Q: The target is the ATP synthase F1 subunit epsilon from Bacteroidota: MNIVVLTPDKEVFNGEINSVKVPGVDGQFQILRGHAPLVSALSAGNVSIESKDGKKITFDIHQGFVEVLRDEISLLVTGVAD

The starting binder is a nanobody: QVQLVESGGGLVQAGDSLTLSCAASGRTSSIYATGWFRQHPGKEREFVASITARGRIKYYADSVKGRFTISRDDVKNMVYLQMNSLKPEDTAVYYCAAQLRKDDPDPAEKYDYWGQGTQVTVSS

Predicted structure:
Amino acid sequence: MNIVVLTPDKEVFNGEINSVKVPGVDGQFQILRGHAPLVSALSAGNVSIESKDGKKITFDIHQGFVEVLRDEISLLVTGVAD
Amino acid sequence: QVQLVESGGGLVQAGDSLTLSCAASGRTSSIYATGWFRQHPGKEREFVASITARGRIKYYADSVKGRFTISRDDVKNMVYLQMNSLKPEDTAVYYCAAQLRKDDPDPAEKYDYWGQGTQVTVSS
């Protein structure tokens, strides 16, 4: 499955992944291949991605949304900052 | 124009923790990302972890995820590699490297400046 991570200003990450963990407003949850269609609000917290080659990619966000459709994931976030 | 100096290596036992430090000097504002690589005896350098200069995005190799943590102190121009739950297979020379342009984090050839290395030895 694929993910794109966008902020209002730029694309932060784009690639093939095995999973992503996101800070949903009701708690952290993980998205795997075959996940049902979803749109969910995200709270402040850590995003953790496992890329197809097994690397772990992590960053913090302040808020955002995730959309899942047909193994395509869009992460629309703010606060990917230093 | 960028100098990198590693420190913090040494001899430890399996299960121990160790923190490596990378001090950057010179034109440090030109650094896009700082990475750690390691070289096992008789092997090529392999990617361990990297962090973007703003501390926004961290990458970890599969072999170290969950055990190693990379971090950055912008005031001191320091990058740290916290190594927990060390195993004998983590024994290597660890190198700090700087990448001046956004590129893939894992190919060693994408890094423009390198430190001299610090030895980490994990005994069983």
């Amino acid at each position: 499955m694929n993910i794109v991570v966008l902020t209002p200003d730029k694309e932060v990450f784009n690639g093939e992944i095995n999973s992503v963990k996101v800070p949903g407003v009701d708690g952290q949850f993980q998205i795997l291949r075959g996940h049902a269609p979803l749109v969910s609000a995200l709270s402040a917290g850590n995003v953790s991605i496992e890329s197809k080659d097994g690397k772990k990619i992590t960053f913090d966000i302040h808020q955002g949304f995730v959309e899942v459709l047909r193994d395509e994931i869009s992460l629309l976030v703010t606060g990917v900052a230093d | 124009q960028v100098q990198l100096v590693e420190s913090g290596g040494g001899l430890v036992q399996a299960g121990d923790s160790l923190t490596l430090s990378c001090a950057a000097s010179g034109r440090t504002s030109s650094i896009y990302a700082t990475g750690w690589f390691r070289q096992h005896p008789g092997k090529e350098r392999e990617f361990v972890a990297s962090i973007t200069a703003r501390g926004r995005i961290k990458y970890y190799a599969d072999s170290v995820k969950g055990r190693f943590t990379i971090s950055r102190d912008d005031v001191k121009n320091m990058v740290y590699l916290q190594m927990n739950s060390l195993k004998p297979e983590d024994t290597a020379v660890y190198y700090c490297a700087a990448q001046l342009r956004k590129d893939d984090p894992d190919p060693a050839e994408k890094y423009d400046y390198w430190g001299q290395g610090t030895q980490v030895t994990v005994s069983s």

A: Every structure and binding verdict here comes from computation rather than experiment.

Q: Numbering each chain sequentially, does the nanobody variant with R56F, I57L and K58T bind less well than its parent, the best design so far?

A: Yes, it is predicted to bind far less well. In the parent, binder Arg56 and Ile57 brush the target strand around Thr58 and Phe59, while binder Lys58 forms a backbone-to-backbone hydrogen bond with target Thr58. The variant has no reliable modelled position on the target, and no single substitution can be blamed.

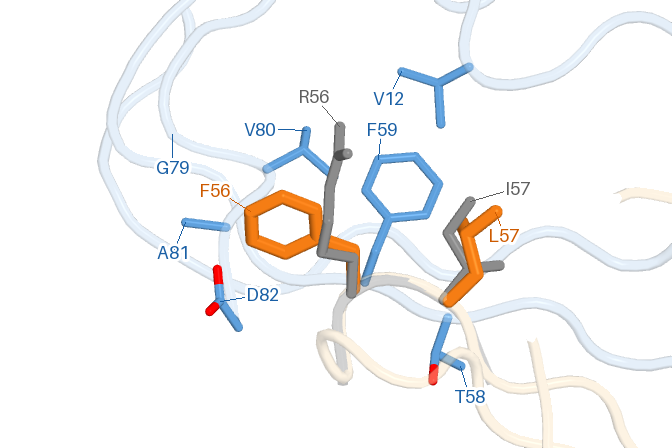
R56F and I57L are overlaid on the parent's pose near target Val12, Thr58 and Phe59, with old side chains gray, new ones orange and target residues blue. Here and below, any dashes link polar atoms that lie close in one sampled model; the text goes by what most predictions agree on, which may be fewer bonds.

Q: Is G55Y favourable or unfavourable for binding?

A: Strongly unfavourable, by prediction. Binder Gly55 only grazes target Ala81, and with tyrosine there the nanobody cannot be placed with confidence. The ring may be hard to accommodate in this parent, though the contacts do not establish that.

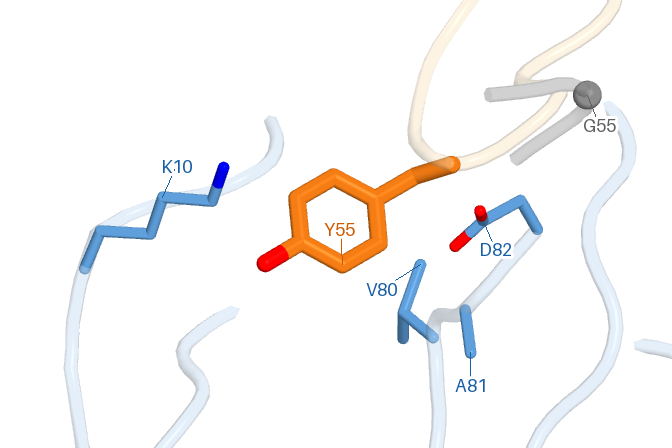
G55Y is overlaid on the parent's pose near target Lys10, Val80 and Ala81.

Q: What do R54S, R56S and I57L do to the strength of the complex?

A: They are expected to weaken it greatly. In the parent, binder Arg54 rests against target Asp82, and binder Arg56 and Ile57 lightly touch the target strand. No convincing complex emerges for the variant, so the loss of the arginines cannot be separated from the change to leucine.

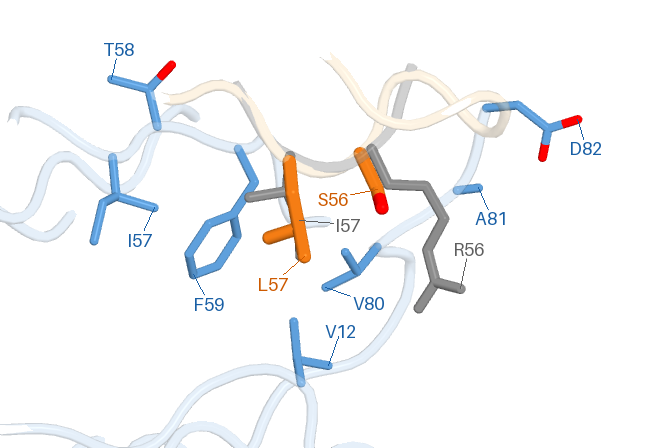
R56S and I57L are laid onto the parent's pose beside target Val12, Thr58 and Phe59.

Q: Does R56Y alone make the nanobody bind less well?

A: Yes, predicted binding is far poorer. Binder Arg56 only skims target Thr58 and Phe59, yet replacing this flexible, charged chain with a ring leaves the binding mode uncertain. Such light contacts do not explain so large a loss.

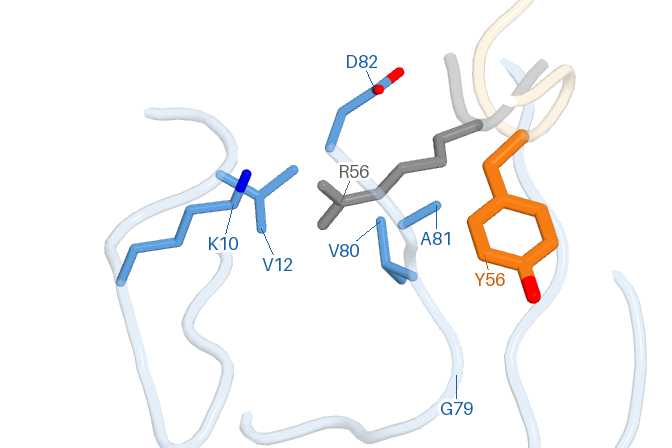
R56Y is shown with target Lys10, Val12 and Gly79 through Asp82.

Q: Is R54S on its own favourable or unfavourable?

A: It is computed to be very unfavourable. Binder Arg54 lies against target Asp82, whereas the serine variant has no dependable placement. This parent may rely on a long, positive side chain reaching that acidic residue.

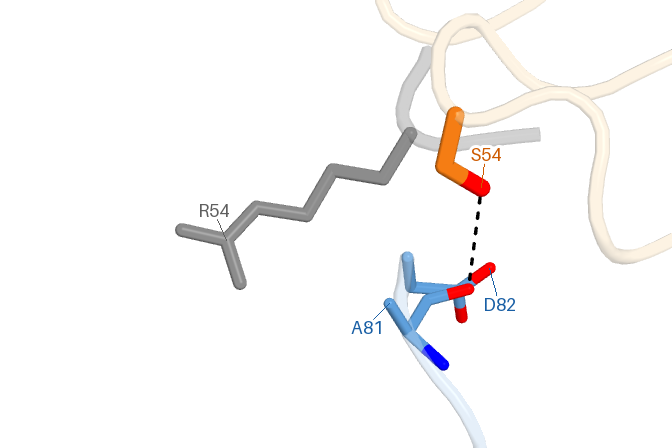
R54S is shown beside target Ala81 and Asp82.

Q: What does K58L do to the strength of the complex?

A: It weakens the modelled complex sharply. Binder Lys58 bonds to target Thr58 through its backbone, which leucine could in principle also do, yet the variant finds no clear docking position. That bond alone does not account for the result.

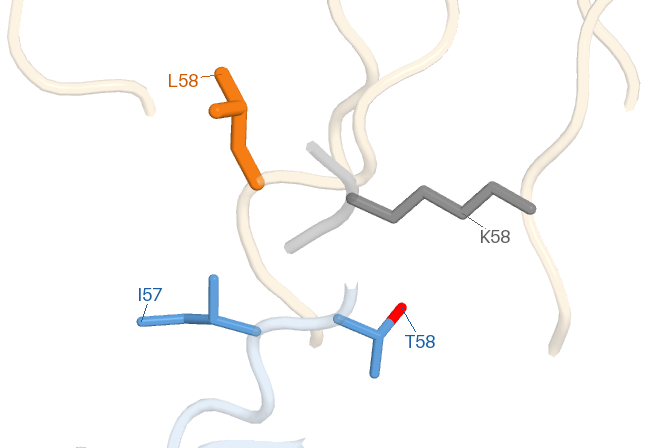
K58L is overlaid on the parent's pose beside target Ile57 and Thr58.

Q: Does the variant with A53M, R54S and P107D bind less well than the parent?

A: Yes, far less well in the prediction, with no trustworthy bound arrangement. Binder Ala53 and Pro107 have no lasting target contact, while Arg54 meets target Asp82. R54S already harms this parent alone and could be enough here. The starting design remains the parent.

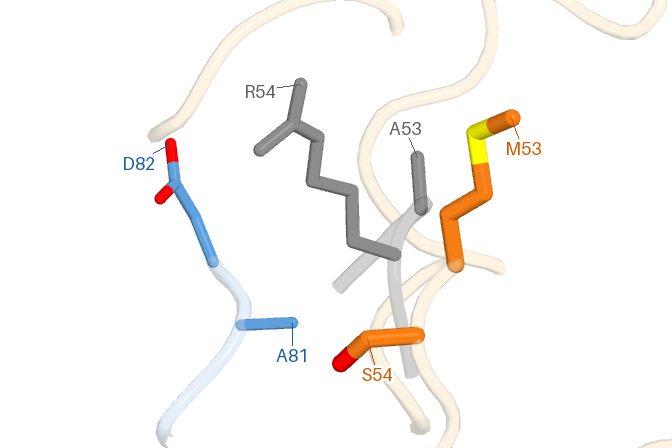
R54S and A53M are shown with target Ala81 and Asp82.

Q: Is Y59M favourable or unfavourable for binding?

A: Strongly favourable, by prediction. Binder Tyr59 sits against target Ile57; methionine keeps that contact and also reaches target Lys55. Its flexible, nonpolar chain may fit better against the isoleucine and the lysine's hydrocarbon stem. Elsewhere, binder Lys102 gains a hydrogen bond to the backbone of target Glu11. This variant becomes the parent.

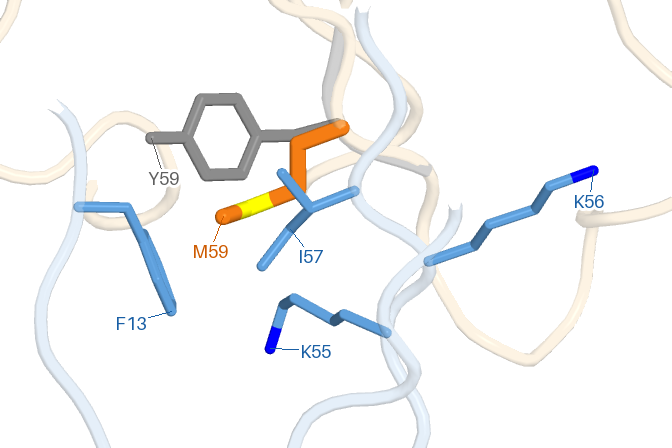
Y59M is shown with target Phe13, Lys55, Lys56 and Ile57.

Q: What do R54S, G55Y and K102D together do to the complex?

A: They are predicted to strengthen it, and all are carried forward. Where binder Gly55 only grazes the surface, Tyr55 nestles against target Thr7, Lys10, Val12 and Val80. K102D trades the bond to target Glu11 for a salt bridge with target Lys10. Binder position 54, by now only brushing target Ala81 and Asp82, keeps just the light touch on Ala81, and binder Lys58 gains packing against target Thr58.

R54S and G55Y each harm the starting design, so context matters. Met59, Asp102 or the pairing of serine with tyrosine may let the ring settle, but none is isolated as the cause.

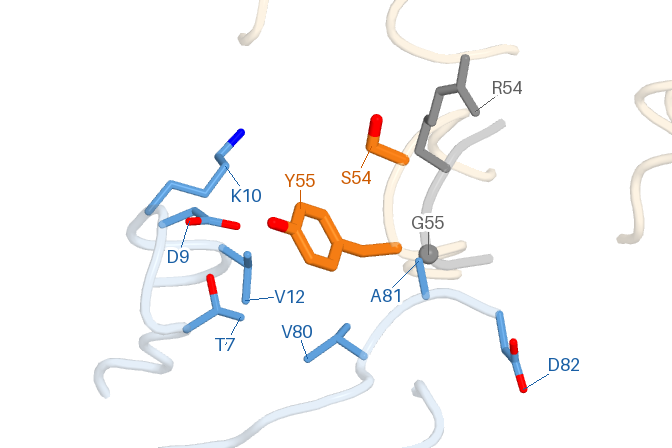
G55Y and R54S are shown with target Thr7, Lys10, Val12, Val80 and Ala81.

Q: Does the variant with L100V, R101S and P107D bind less well than this parent?

A: No, it is expected to bind about as well. These positions in the binder's CDR3 loop make no persistent target contact before or after, which may be why the substitutions are tolerated. They are not kept.

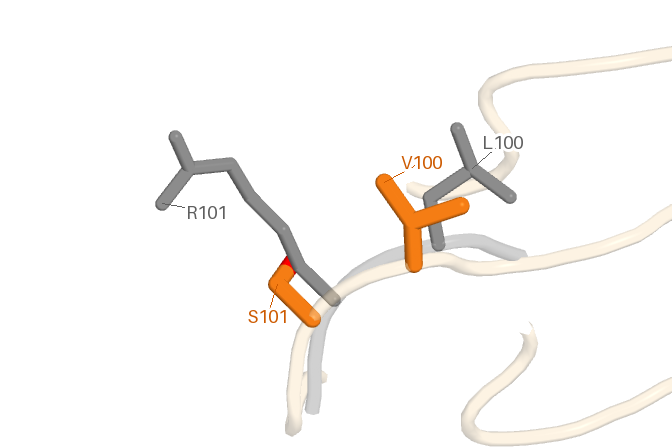
L100V and R101S are shown, with no target residue close enough to draw.

Q: Is Y55G favourable or unfavourable?

A: Highly unfavourable in the model. Glycine removes the binder ring that lies against target Thr7, Lys10, Val12 and Val80, and the complex is no longer well defined. This single substitution shows that the parent depends on Tyr55, probably because it covers that partly nonpolar patch.

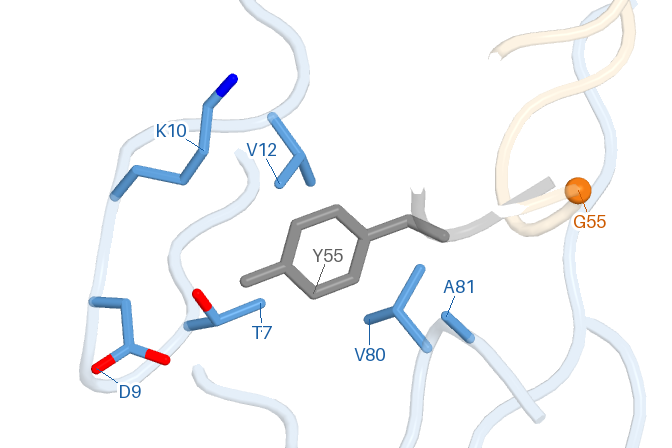
Y55G is laid onto the parent's pose near target Thr7, Lys10, Val12 and Val80.

Q: What do Q99E, L100V and E109D do to the strength of the complex?

A: They greatly weaken the predicted complex. None of these binder positions steadily touches the target in the parent, yet the variant cannot be placed reliably. The contacts offer no explanation; an altered CDR3 shape is one possibility.

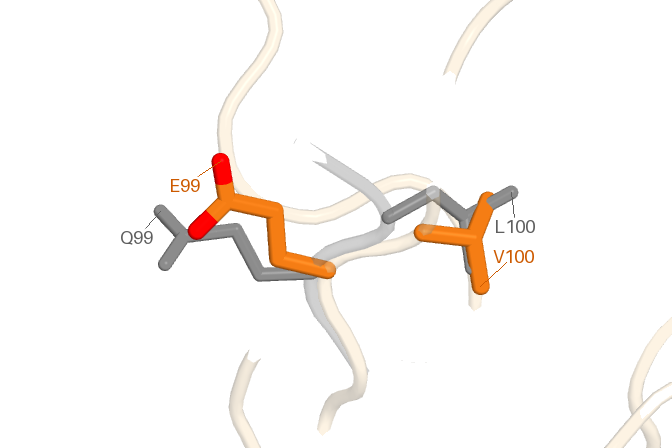
Q99E and L100V are overlaid on the parent's pose, with no target residue near enough to draw.

Q: Does the variant with Y32K, Y55L and I57T bind less well?

A: Yes, computed binding is much worse, with no settled pose. In the parent, binder Tyr32 hydrogen-bonds to target Lys10, binder Tyr55 covers the adjoining patch, and binder Ile57 leans on target Val12 and Phe59. A new lysine could repel target Lys10, and smaller side chains could loosen the packing, but these effects cannot be separated.

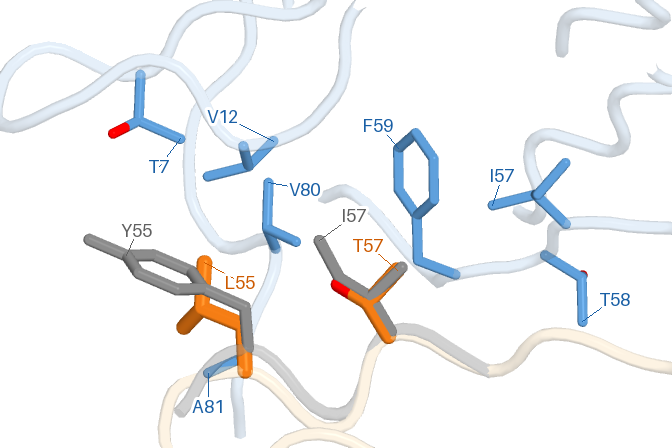
Y55L and I57T are laid onto the parent's pose near target Thr7, Val12, Phe59 and Val80.

Q: Are T34V, Q99E and E109D favourable or unfavourable?

A: Very unfavourable, according to the prediction. The original binder residues have no stable target contacts to explain why the variant's placement becomes uncertain. Q99E and E109D recur from another poor variant, which casts suspicion on them without isolating either.

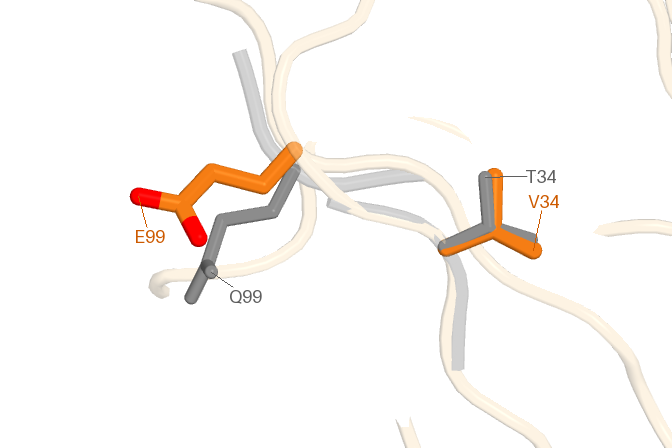
Q99E and T34V are overlaid on the parent's pose, with no target residue within drawing range.

Q: What do M59Y, D102P and P107D do to the complex?

A: They are predicted to weaken it severely. In the parent, binder Met59 contacts target Lys55 and Ile57, binder Asp102 pairs with target Lys10, and binder Pro107 makes no steady contact. The variant yields no credible pose. Proline cannot form that salt bridge and restricts the backbone, which may contribute.

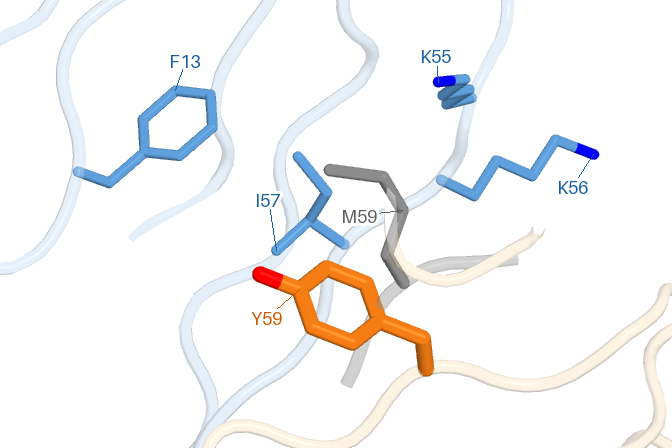
M59Y is shown with target Phe13, Lys55, Lys56 and Ile57.

Q: Does the variant with I57L, M59Y and D106S bind less well than the parent?

A: No, predicted binding is about the same, and the parent stays. Binder Leu57 keeps target Phe59 but exchanges target Val12 for Ile57. Binder Tyr59 keeps target Ile57 but exchanges target Lys55 for Phe13. Binder Lys58 loses its packing against target Thr58.

Binder Ser106 still touches target Lys55, giving up both the aspartate's salt bridge to it and a like-charge approach to target Asp53. Gains and losses may cancel, and Met59 is evidently replaceable in this combination.

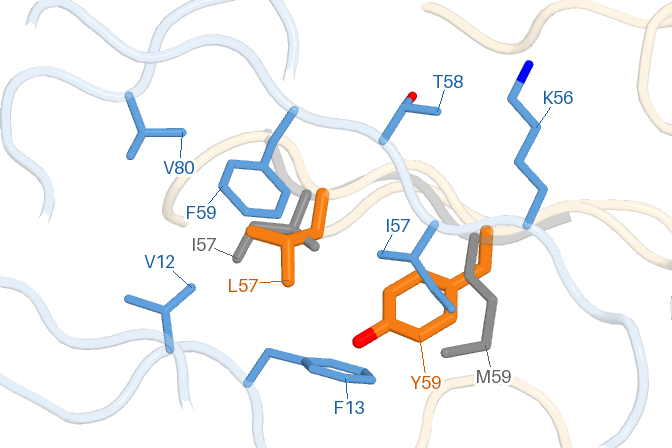
I57L and M59Y are shown with target Val12, Phe13, Ile57 and Phe59.

Q: Which design is best overall?

A: The one carrying R54S, G55Y, Y59M and K102D. It is predicted to bind far better than the start, with moderate confidence in its interface. Its sequence is: QVQLVESGGGLVQAGDSLTLSCAASGRTSSIYATGWFRQHPGKEREFVASITASYRIKMYADSVKGRFTISRDDVKNMVYLQMNSLKPEDTAVYYCAAQLRDDDPDPAEKYDYWGQGTQVTVSS

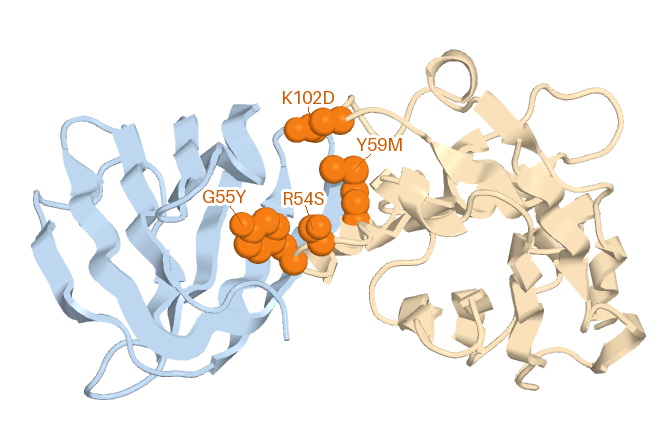
The whole final complex is shown with the target pale blue, the binder pale orange and side chains that differ from the start as orange spheres.

Q: What does this target want from a binder?

A: The predictions favour backbone pairing along a target strand, with binder Lys58 bonded to target Thr58 and binder Tyr60 to target Lys56. Around this they favour close packing: a tyrosine at binder position 55 over target Thr7, Lys10, Val12 and Val80, a nonpolar chain at binder 57 against target Phe59, and methionine at binder 59 against target Lys55 and Ile57, though tyrosine serves in one combination.

The favoured design also supplies polar partners. Binder Asp102 and Tyr32 engage target Lys10, and binder Lys65 pairs with target Glu50, although no variant isolates their contributions.

The predictions argue against removing Tyr55 once it is seated, and against combining Q99E with E109D. They also disfavour the replacements tried at binder Arg56 and Lys58, at least in the starting design. That qualification matters, since substitutions predicted to hurt alone can belong to a better design once other positions change.